# A nanobody meets the helices of an HPt domain

A phenylalanine, flanked in sequence by a glutamate and a lysine, is our landmark on a helical surface that mixes greasy and polar side chains. It belongs to our target, an HPt domain-containing protein from Algoriphagus. Every structure and every change in binding here comes from computation, not measurement.

Here is the target: MKIKMDAIETPSLQYLHSLAKGNGQFENKIIKVLIKELPYEFKDYQKAIKSKNYFLASESVHKIKHKIAFFQMKNAYSIAEAHELSLREGQLIYQGEFLEIVTKIINFLSDCMD

And here is the starting nanobody: QVQLQESGGGLVQPGSSLRLSCAASGFNFLFVEFHWVRQAPGKGPEWVSSIFMLGTDTNYATSVKGRFSISRDNPSKTLYLQMNSLRPEDSAVYYCAAEDLLVLTPDDGPRLYRGQGTQVTVSS

This is the structural model for those sequences.
């Protein structure tokens, strides 16, 4: 049974800014890692879903979930956690919400690079 | 519906430069891995270059590395191939190809689209 979730948040770098404590070089390094790794983790997720390897898909969601944390998106993190767990049960009930979360974050990162 | 339209080809002399463009529409441009592929007369297709979703990861065939540069402009939905120091062996029809990472089915390969191509001829 699908759990009703609150609306997916707009991504923010406020948490990352606070974590960097004024060290812009550290902040930029983390942003570069997010830009580099998140697209490949998403590609791996889609490939795993396509092959119906839902355990492998859950491993990709696990990696992406920890990156979501940098964007101060508490509801999105909870949705990703639910998706990770339901995939281990062979269920796709949160796939649509998860795709929406990744889409928002990729669009946000693309705008940061402009 | 997906559309890919290459342009910028032509007849040039060895050592010249050309810039190819590929205008893309009908999908979410950000979630696409792009490739340039070329095919010379009487030969099979040859992969030339690729660029991943956000433009930060590019790859080149050894035959063009250092001479060709792939780029993408996400706002204008356009893929580019800058070709410098052109050689007669670079003569081919150049195709842009798109792997759409959002449109996947369990039993199909990645949704792969290809344009009609643009002719590049390098001849003295």
């Amino acid at each position: 049974m699908k759990i009703k979730m609150d609306a997916i948040e707009t991504p923010s770098l406020q948490y990352l800014h606070s974590l960097a404590k004024g060290n812009g070089q550290f902040e930029n390094k983390i942003i570069k890692v997010l830009i580099k790794e998140l697209p490949y983790e998403f590609k791996d997720y889609q490939k795993a879903i396509k092959s119906k390897n839902y355990f492998l898909a859950s491993e990709s969601v696990h990696k992406i979930k920890h990156k979501i944390a940098f964007f101060q998106m508490k509801n999105a993190y909870s949705i990703a956690e639910a998706h990770e767990l339901s995939l281990r049960e062979g269920q796709l009930i949160y796939q649509g919400e998860f795709l929406e979360i990744v889409t928002k974050i990729i669009n946000f990162l693309s705008d940061c690079m402009d | 519906q997906v559309q890919l339209q290459e342009s910028g080809g032509g007849l040039v002399q060895p050592g010249s430069s050309l810039r190819l463009s590929c205008a893309a529409s009908g999908f979410n441009f950000l979630f696409v891995e792009f490739h340039w592929v070329r095919q010379a007369p009487g030969k099979g297709p040859e992969w030339v270059s690729s660029i991943f979703m956000l433009g930060t990861d590019t790859n080149y065939a050894t035959s063009v590395k250092g001479r060709f540069s792939i780029s993408r402009d996400n706002p204008s939905k356009t893929l580019y191939l800058q070709m410098n120091s052109l050689r007669p062996e670079d003569s081919a029809v150049y195709y842009c190809a798109a792997e759409d990472l959002l449109v996947l089915t369990p039993d199909d390969g990645p949704r792969l689209y290809r344009g009609q191509g643009t002719q590049v001829t390098v001849s003295s």

We number residues straight along each chain, without an antibody scheme.

## Step 1: L30N/F31M/D57E

We begin with the binder's Leu30 and Phe31 in CDR1, the first binding loop, and Asp57 in CDR2. The starting design has no reliable pose, so their contacts are unknown.

In simulations of the complex, this variant is predicted to bind more favorably than the start, and it becomes the running best. Asn30 hydrogen-bonds to target Asn107 and Ser110, Met31 rests against target Phe42, Thr103 and Ile106, and Glu57 lies against target Tyr40 and hydrogen-bonds to it. Each pairing looks chemically sensible, but we cannot divide the credit.

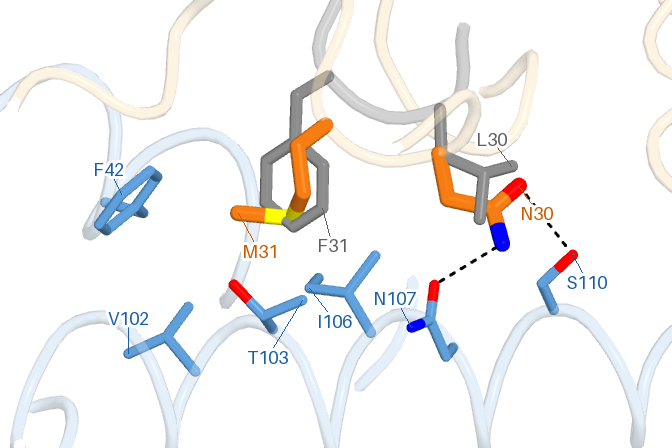
F31M and L30N, with old side chains gray, new ones orange, and target residues including Phe42, Ile106 and Asn107 blue. Dashes in these pictures mark polar contacts in a single prediction; only those that persist from model to model count as bonds in the text.

## Step 2: L54V/L102I

The binder's Leu54, in CDR2, nestles among target Ile35, Ile106, Ser110 and Met113. Its Leu102, in CDR3, only grazes target Phe42, Gln46, Leu99 and Thr103.

Predicted affinity goes down sharply, and no dependable pose emerges. The shorter valine may underfill a largely hydrophobic patch, although L102I could contribute.

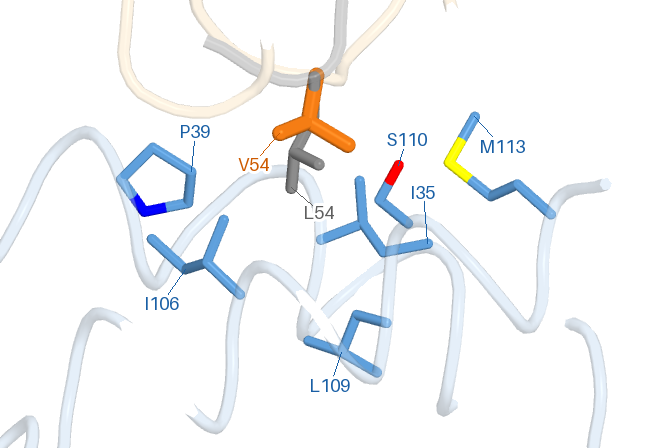
L54V beside target Ile35, Ile106, Ser110 and Met113.

## Step 3: E33R

Now we reverse a charge in CDR1, where the binder's Glu33 forms a salt bridge with target Lys43.

The variant's modelled affinity probably sinks far below the running best, and its placement is uncertain. The likely reason is that arginine removes an attraction and brings a bulky positive group toward a positive lysine.

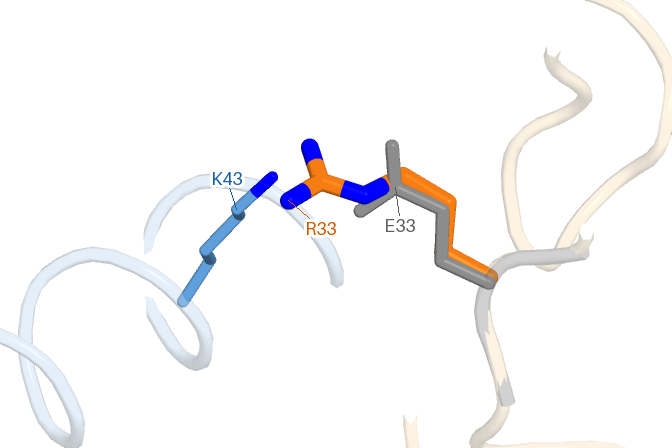
E33R laid onto the earlier pose, with target Lys43.

## Step 4: F52M/L104V

In CDR2, the binder's Phe52 lies against target Pro39, Tyr40 and Lys43. In CDR3, its Leu104 touches target Leu99.

Note that this pair is expected to weaken the complex greatly. We get no trustworthy structure. Both replacements remain hydrophobic, so shape may be the issue: methionine lacks a flat ring, and valine has less reach than leucine.

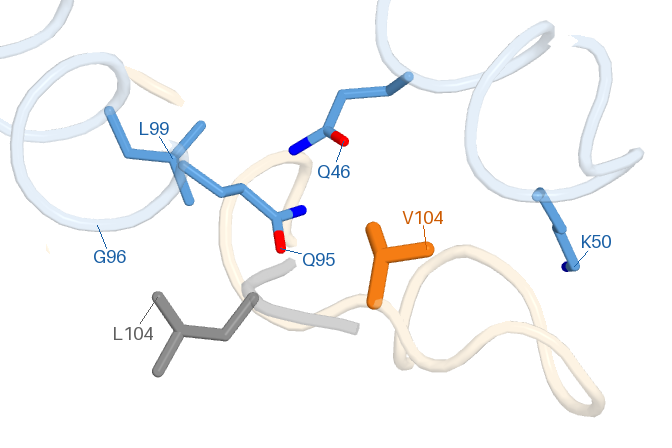
L104V laid onto the earlier pose, near target Gln46, Gln95 and Leu99.

## Step 5: F52Y/L54Y/T56D

These mutations all fall in CDR2. The binder's Phe52 covers the area around target Tyr40, while its Leu54 and Thr56 both touch target Ile35.

In simulations, the variant is predicted to bind far less favorably than the running best, and it finds no convincing pose. Extra bulk, buried hydroxyls or a charge beside an isoleucine could each be responsible.

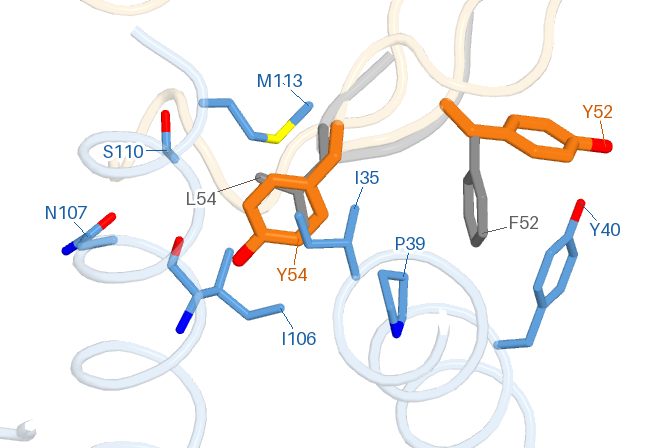
L54Y and F52Y laid onto the earlier pose, with target Ile35, Pro39, Tyr40 and Met113.

## Step 6: M31Y/L54Y/E57F

Here aromatic rings replace the binder's Met31 and Leu54, which both contact target Ile106, and its Glu57, the partner of target Tyr40.

Predicted affinity falls steeply, leaving no clear contacts to inspect. The tyrosines may crowd the helix, and phenylalanine cannot supply the glutamate's hydrogen bond.

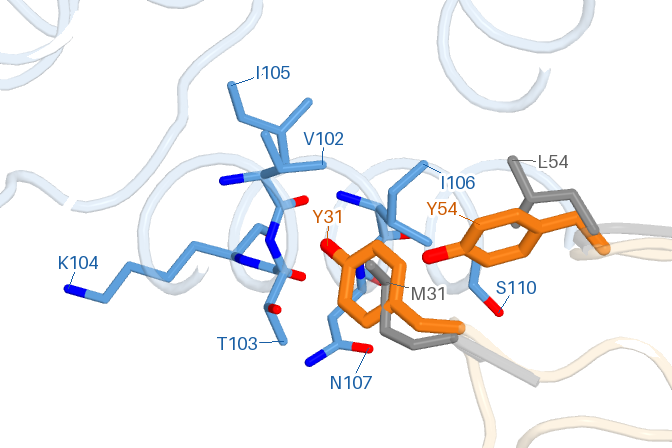
L54Y and M31Y laid onto the earlier pose, with target Thr103, Ile106, Asn107 and Ser110.

## Step 7: L54G/P106Y

Glycine removes the binder's Leu54 side chain from the patch around target Ile35 and Met113. Tyrosine replaces CDR3's Pro106, which has no lasting contact with the target.

Computed affinity probably drops well below the running best, with no settled pose. Lost packing and a floppier CDR2 would explain it, though we cannot clear P106Y.

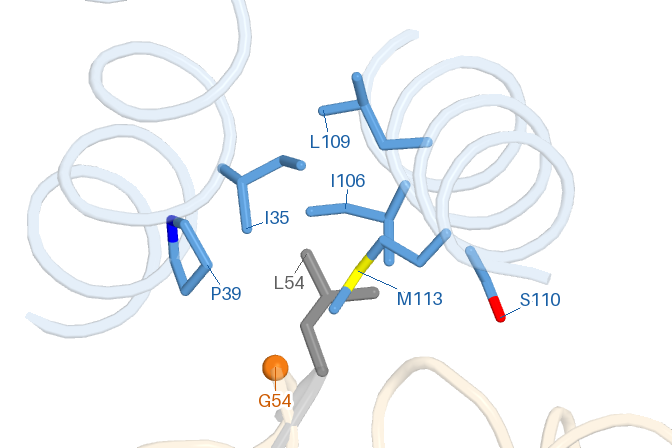
L54G laid onto the earlier pose, with target Ile35, Ile106 and Met113.

## Step 8: L54F

This time the binder's Leu54 changes alone, offering a ring to its target neighbors Ile35, Ile106, Ser110 and Met113.

L54F is expected to weaken the complex, and the binder cannot be placed with confidence. Since phenylalanine is also hydrophobic, we can infer that this patch prefers leucine's size and branched shape.

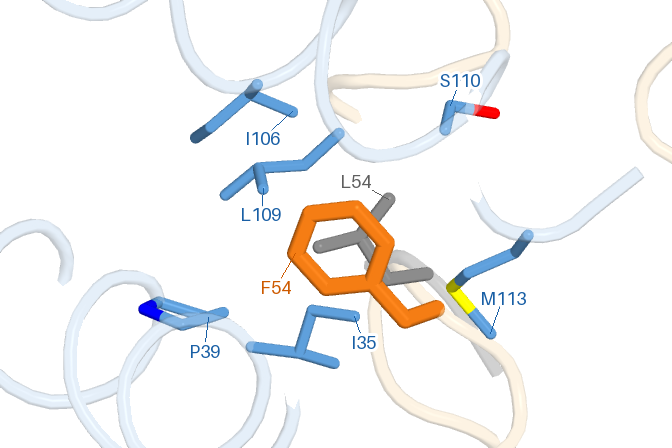
L54F among target Ile35, Ile106, Leu109 and Met113.

## Step 9: M53L/T105A

The binder's Met53, in CDR2, leans on target Pro39. Its Thr105, in CDR3, has no consistent partner.

In simulations, this variant is predicted to bind more favorably than the running best, so we carry both mutations forward. Leu53 keeps the proline contact and Ala105 still has no steady one, but the binder's Leu102 now settles against target Phe42. A small adjustment of the loops may help, and either mutation could cause it.

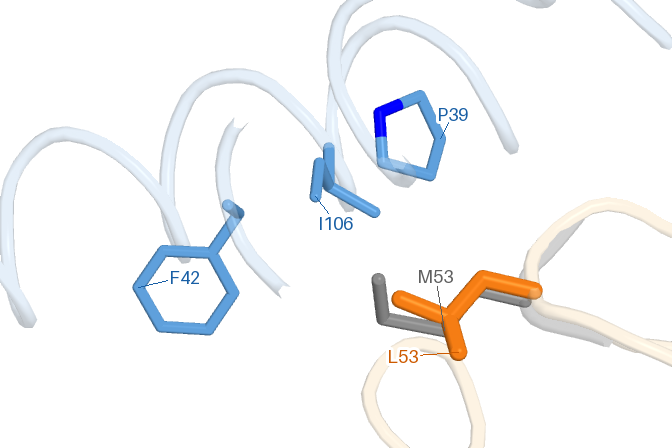
M53L with target Pro39, Phe42 and Ile106.

## Step 10: L54W/E57V

Tryptophan replaces the binder's Leu54, next to target Ile106 and Met113, and valine replaces its Glu57, which hydrogen-bonds to target Tyr40.

Predicted affinity goes down a long way, and the pose is unresolved. Tryptophan is plausibly too large for the patch, while valine's side chain cannot accept a hydrogen bond.

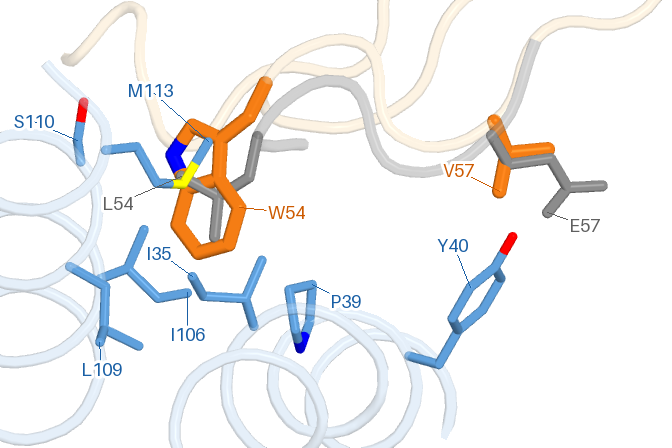
L54W and E57V with target Ile35, Tyr40, Ile106 and Met113.

## Step 11: F52L/L101Q

The binder's Phe52 and CDR3's Leu101 both press on target Lys43. Leu101 also touches target Phe42 and makes a backbone hydrogen bond to target Gln46.

Modelled affinity probably sinks far beneath the running best. Without a reliable structure, we can only suspect the loss of the ring, the arrival of a polar amide beside target Phe42, or both.

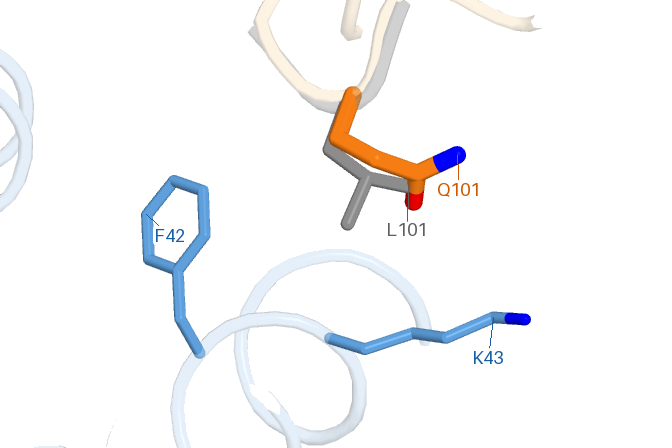
L101Q laid onto the earlier pose, with target Phe42 and Lys43.

## Step 12: M31V

Back in CDR1, we shorten the binder's Met31, which reaches target Phe42, Thr103 and Ile106.

Note that M31V alone is expected to weaken the complex severely. No firm pose remains. Methionine's long, flexible chain probably fits between the helices in a way that short, branched valine cannot.

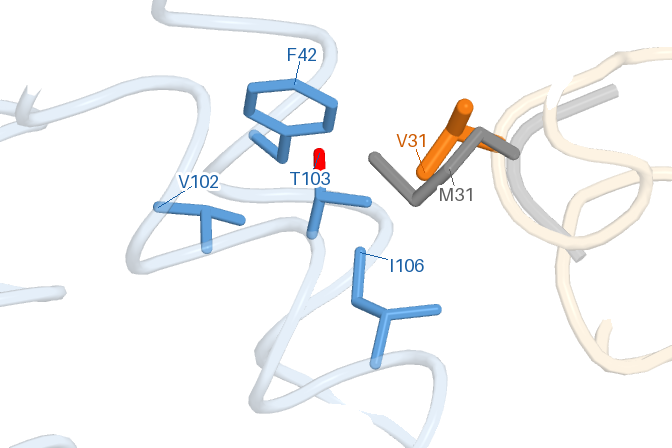
M31V with target Phe42, Val102, Thr103 and Ile106.

## Step 13: L102Q

The binder's Leu102, resting on target Phe42, becomes a polar glutamine.

In simulations, the variant is predicted to bind about as favorably as the running best, and we keep leucine. Gln102 touches target Leu99 and hydrogen-bonds to target Thr103, while the binder's Leu104 picks up target Gln95. The new contacts seem to compensate for the old.

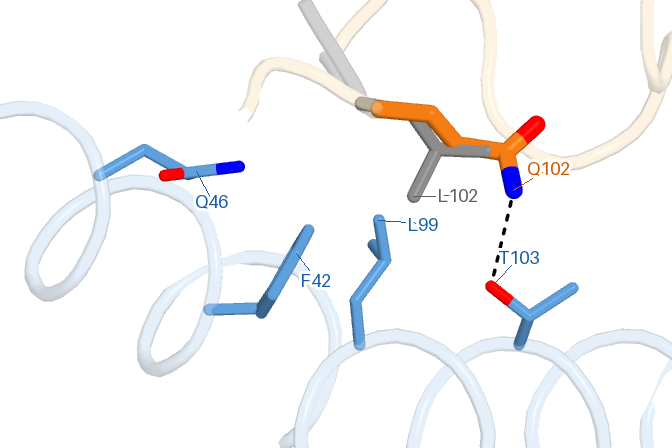
L102Q with target Phe42, Gln46, Leu99 and Thr103.

## Step 14: F52A/L53D/A105G

The binder's Phe52 and Leu53 both sit against target Pro39, whereas its Ala105 has no stable contact.

Predicted affinity drops heavily, and no credible pose appears. Removing a ring and putting a charge beside proline probably spoils CDR2's packing, and glycine may also loosen CDR3.

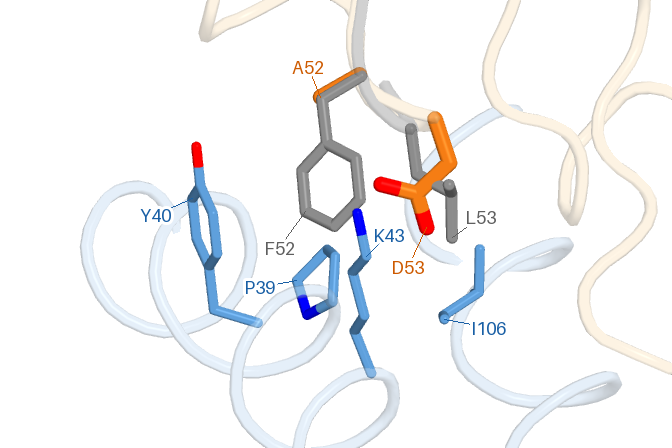
F52A and L53D laid onto the earlier pose, with target Pro39, Tyr40 and Lys43.

## Step 15: P106T

In the running best, CDR3's Pro106 just brushes target Lys50. Here it becomes threonine.

The variant's predicted affinity probably rises far above the running best, and we carry it forward. Thr106 makes a backbone hydrogen bond to target Lys50. The binder's Leu102 gains one to target Gln46, and its Ala105 now lies against target Gln46 and Ile49. Proline's ring restricts the backbone, so releasing it may let this whole stretch settle along the helix.

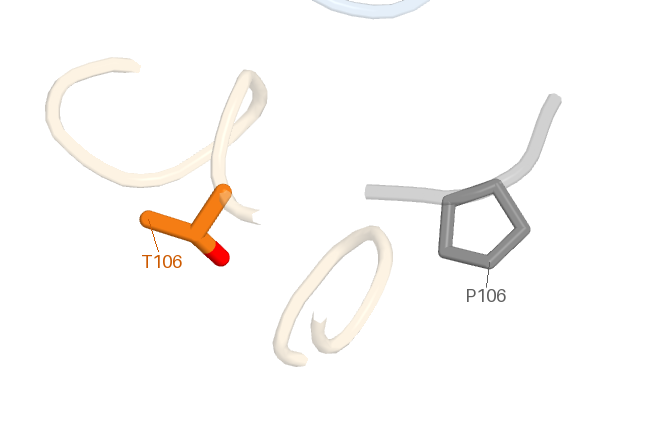
P106T, with the old binder laid onto the new pose and no target residue close enough to draw.

## Step 16: L102G

Glycine replaces the binder's Leu102, which touches target Phe42 and has a backbone hydrogen bond to target Gln46.

L102G is expected to leave the complex about as strong, so the running best stands. Gly102 only skims target Leu99. The binder's Val103 now bonds to target Gln46 through the backbone, and its Leu104 moves from that glutamine to target Gln95 and Leu99. Its Leu101 and Ala105 lose target Phe42 and Lys50, respectively. The loop apparently trades one set of contacts for a comparable one.

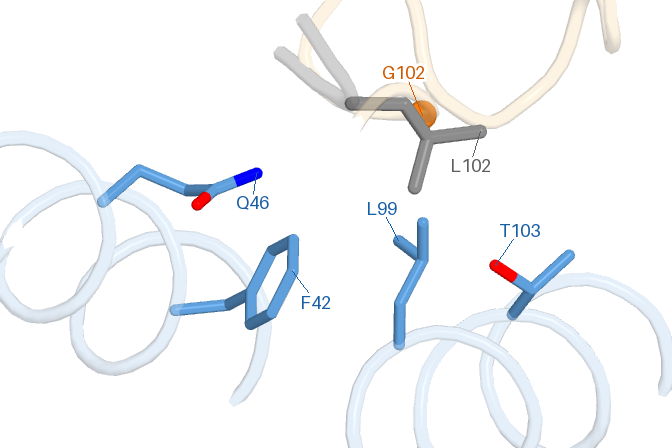
L102G with target Phe42, Gln46, Leu99 and Thr103.

## L30N/F31M/M53L/D57E/T105A/P106T together

The overall best design comes from step 15, and it is predicted to bind far better than the start, with a confidently modelled interface.

Here is its sequence: QVQLQESGGGLVQPGSSLRLSCAASGFNFNMVEFHWVRQAPGKGPEWVSSIFLLGTETNYATSVKGRFSISRDNPSKTLYLQMNSLRPEDSAVYYCAAEDLLVLATDDGPRLYRGQGTQVTVSS

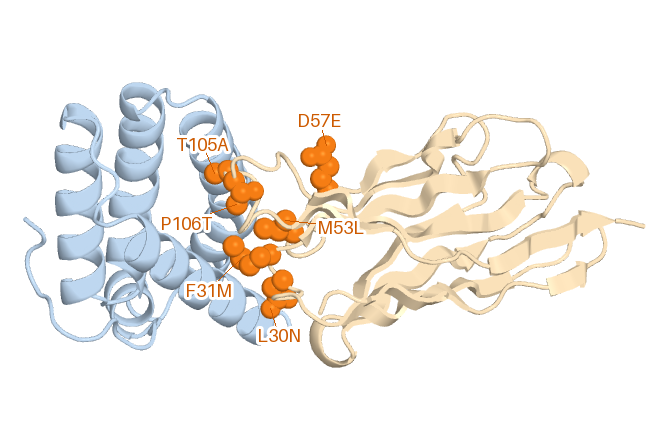
The final complex, with the target pale blue, the binder pale orange, and side chains that differ from the start as orange spheres.

So what does this target want? The predictions favor closely fitted hydrophobic side chains. On the binder, that means leucine at 54, against target Ile35, Ile106, Leu109 and Met113, and a long, flexible methionine at 31, reaching target Phe42. The binder's aromatic Phe52 and aliphatic Leu53 and Leu101 cover the stretch from target Pro39 to Lys43, although the evidence for them comes from combined mutations.

Around this core, the predictions favor polar partners, most clearly the binder's acidic Glu33 opposite target Lys43. In the model, its Asn30 and framework Asn74 hydrogen-bond to target Ser110, and its Glu57 to target Tyr40. CDR3 does best with a backbone that can reach target Gln46 and Lys50, with threonine at binder position 106, while position 102 accepts leucine, glutamine or glycine.

Finally, the predictions argue against a positive charge at binder position 33, a short branched residue at 31 and proline at 106. They also disfavor every variant tried that replaces the binder's Phe52 or Leu54. On this surface, being hydrophobic seems to help only when the shape fits too.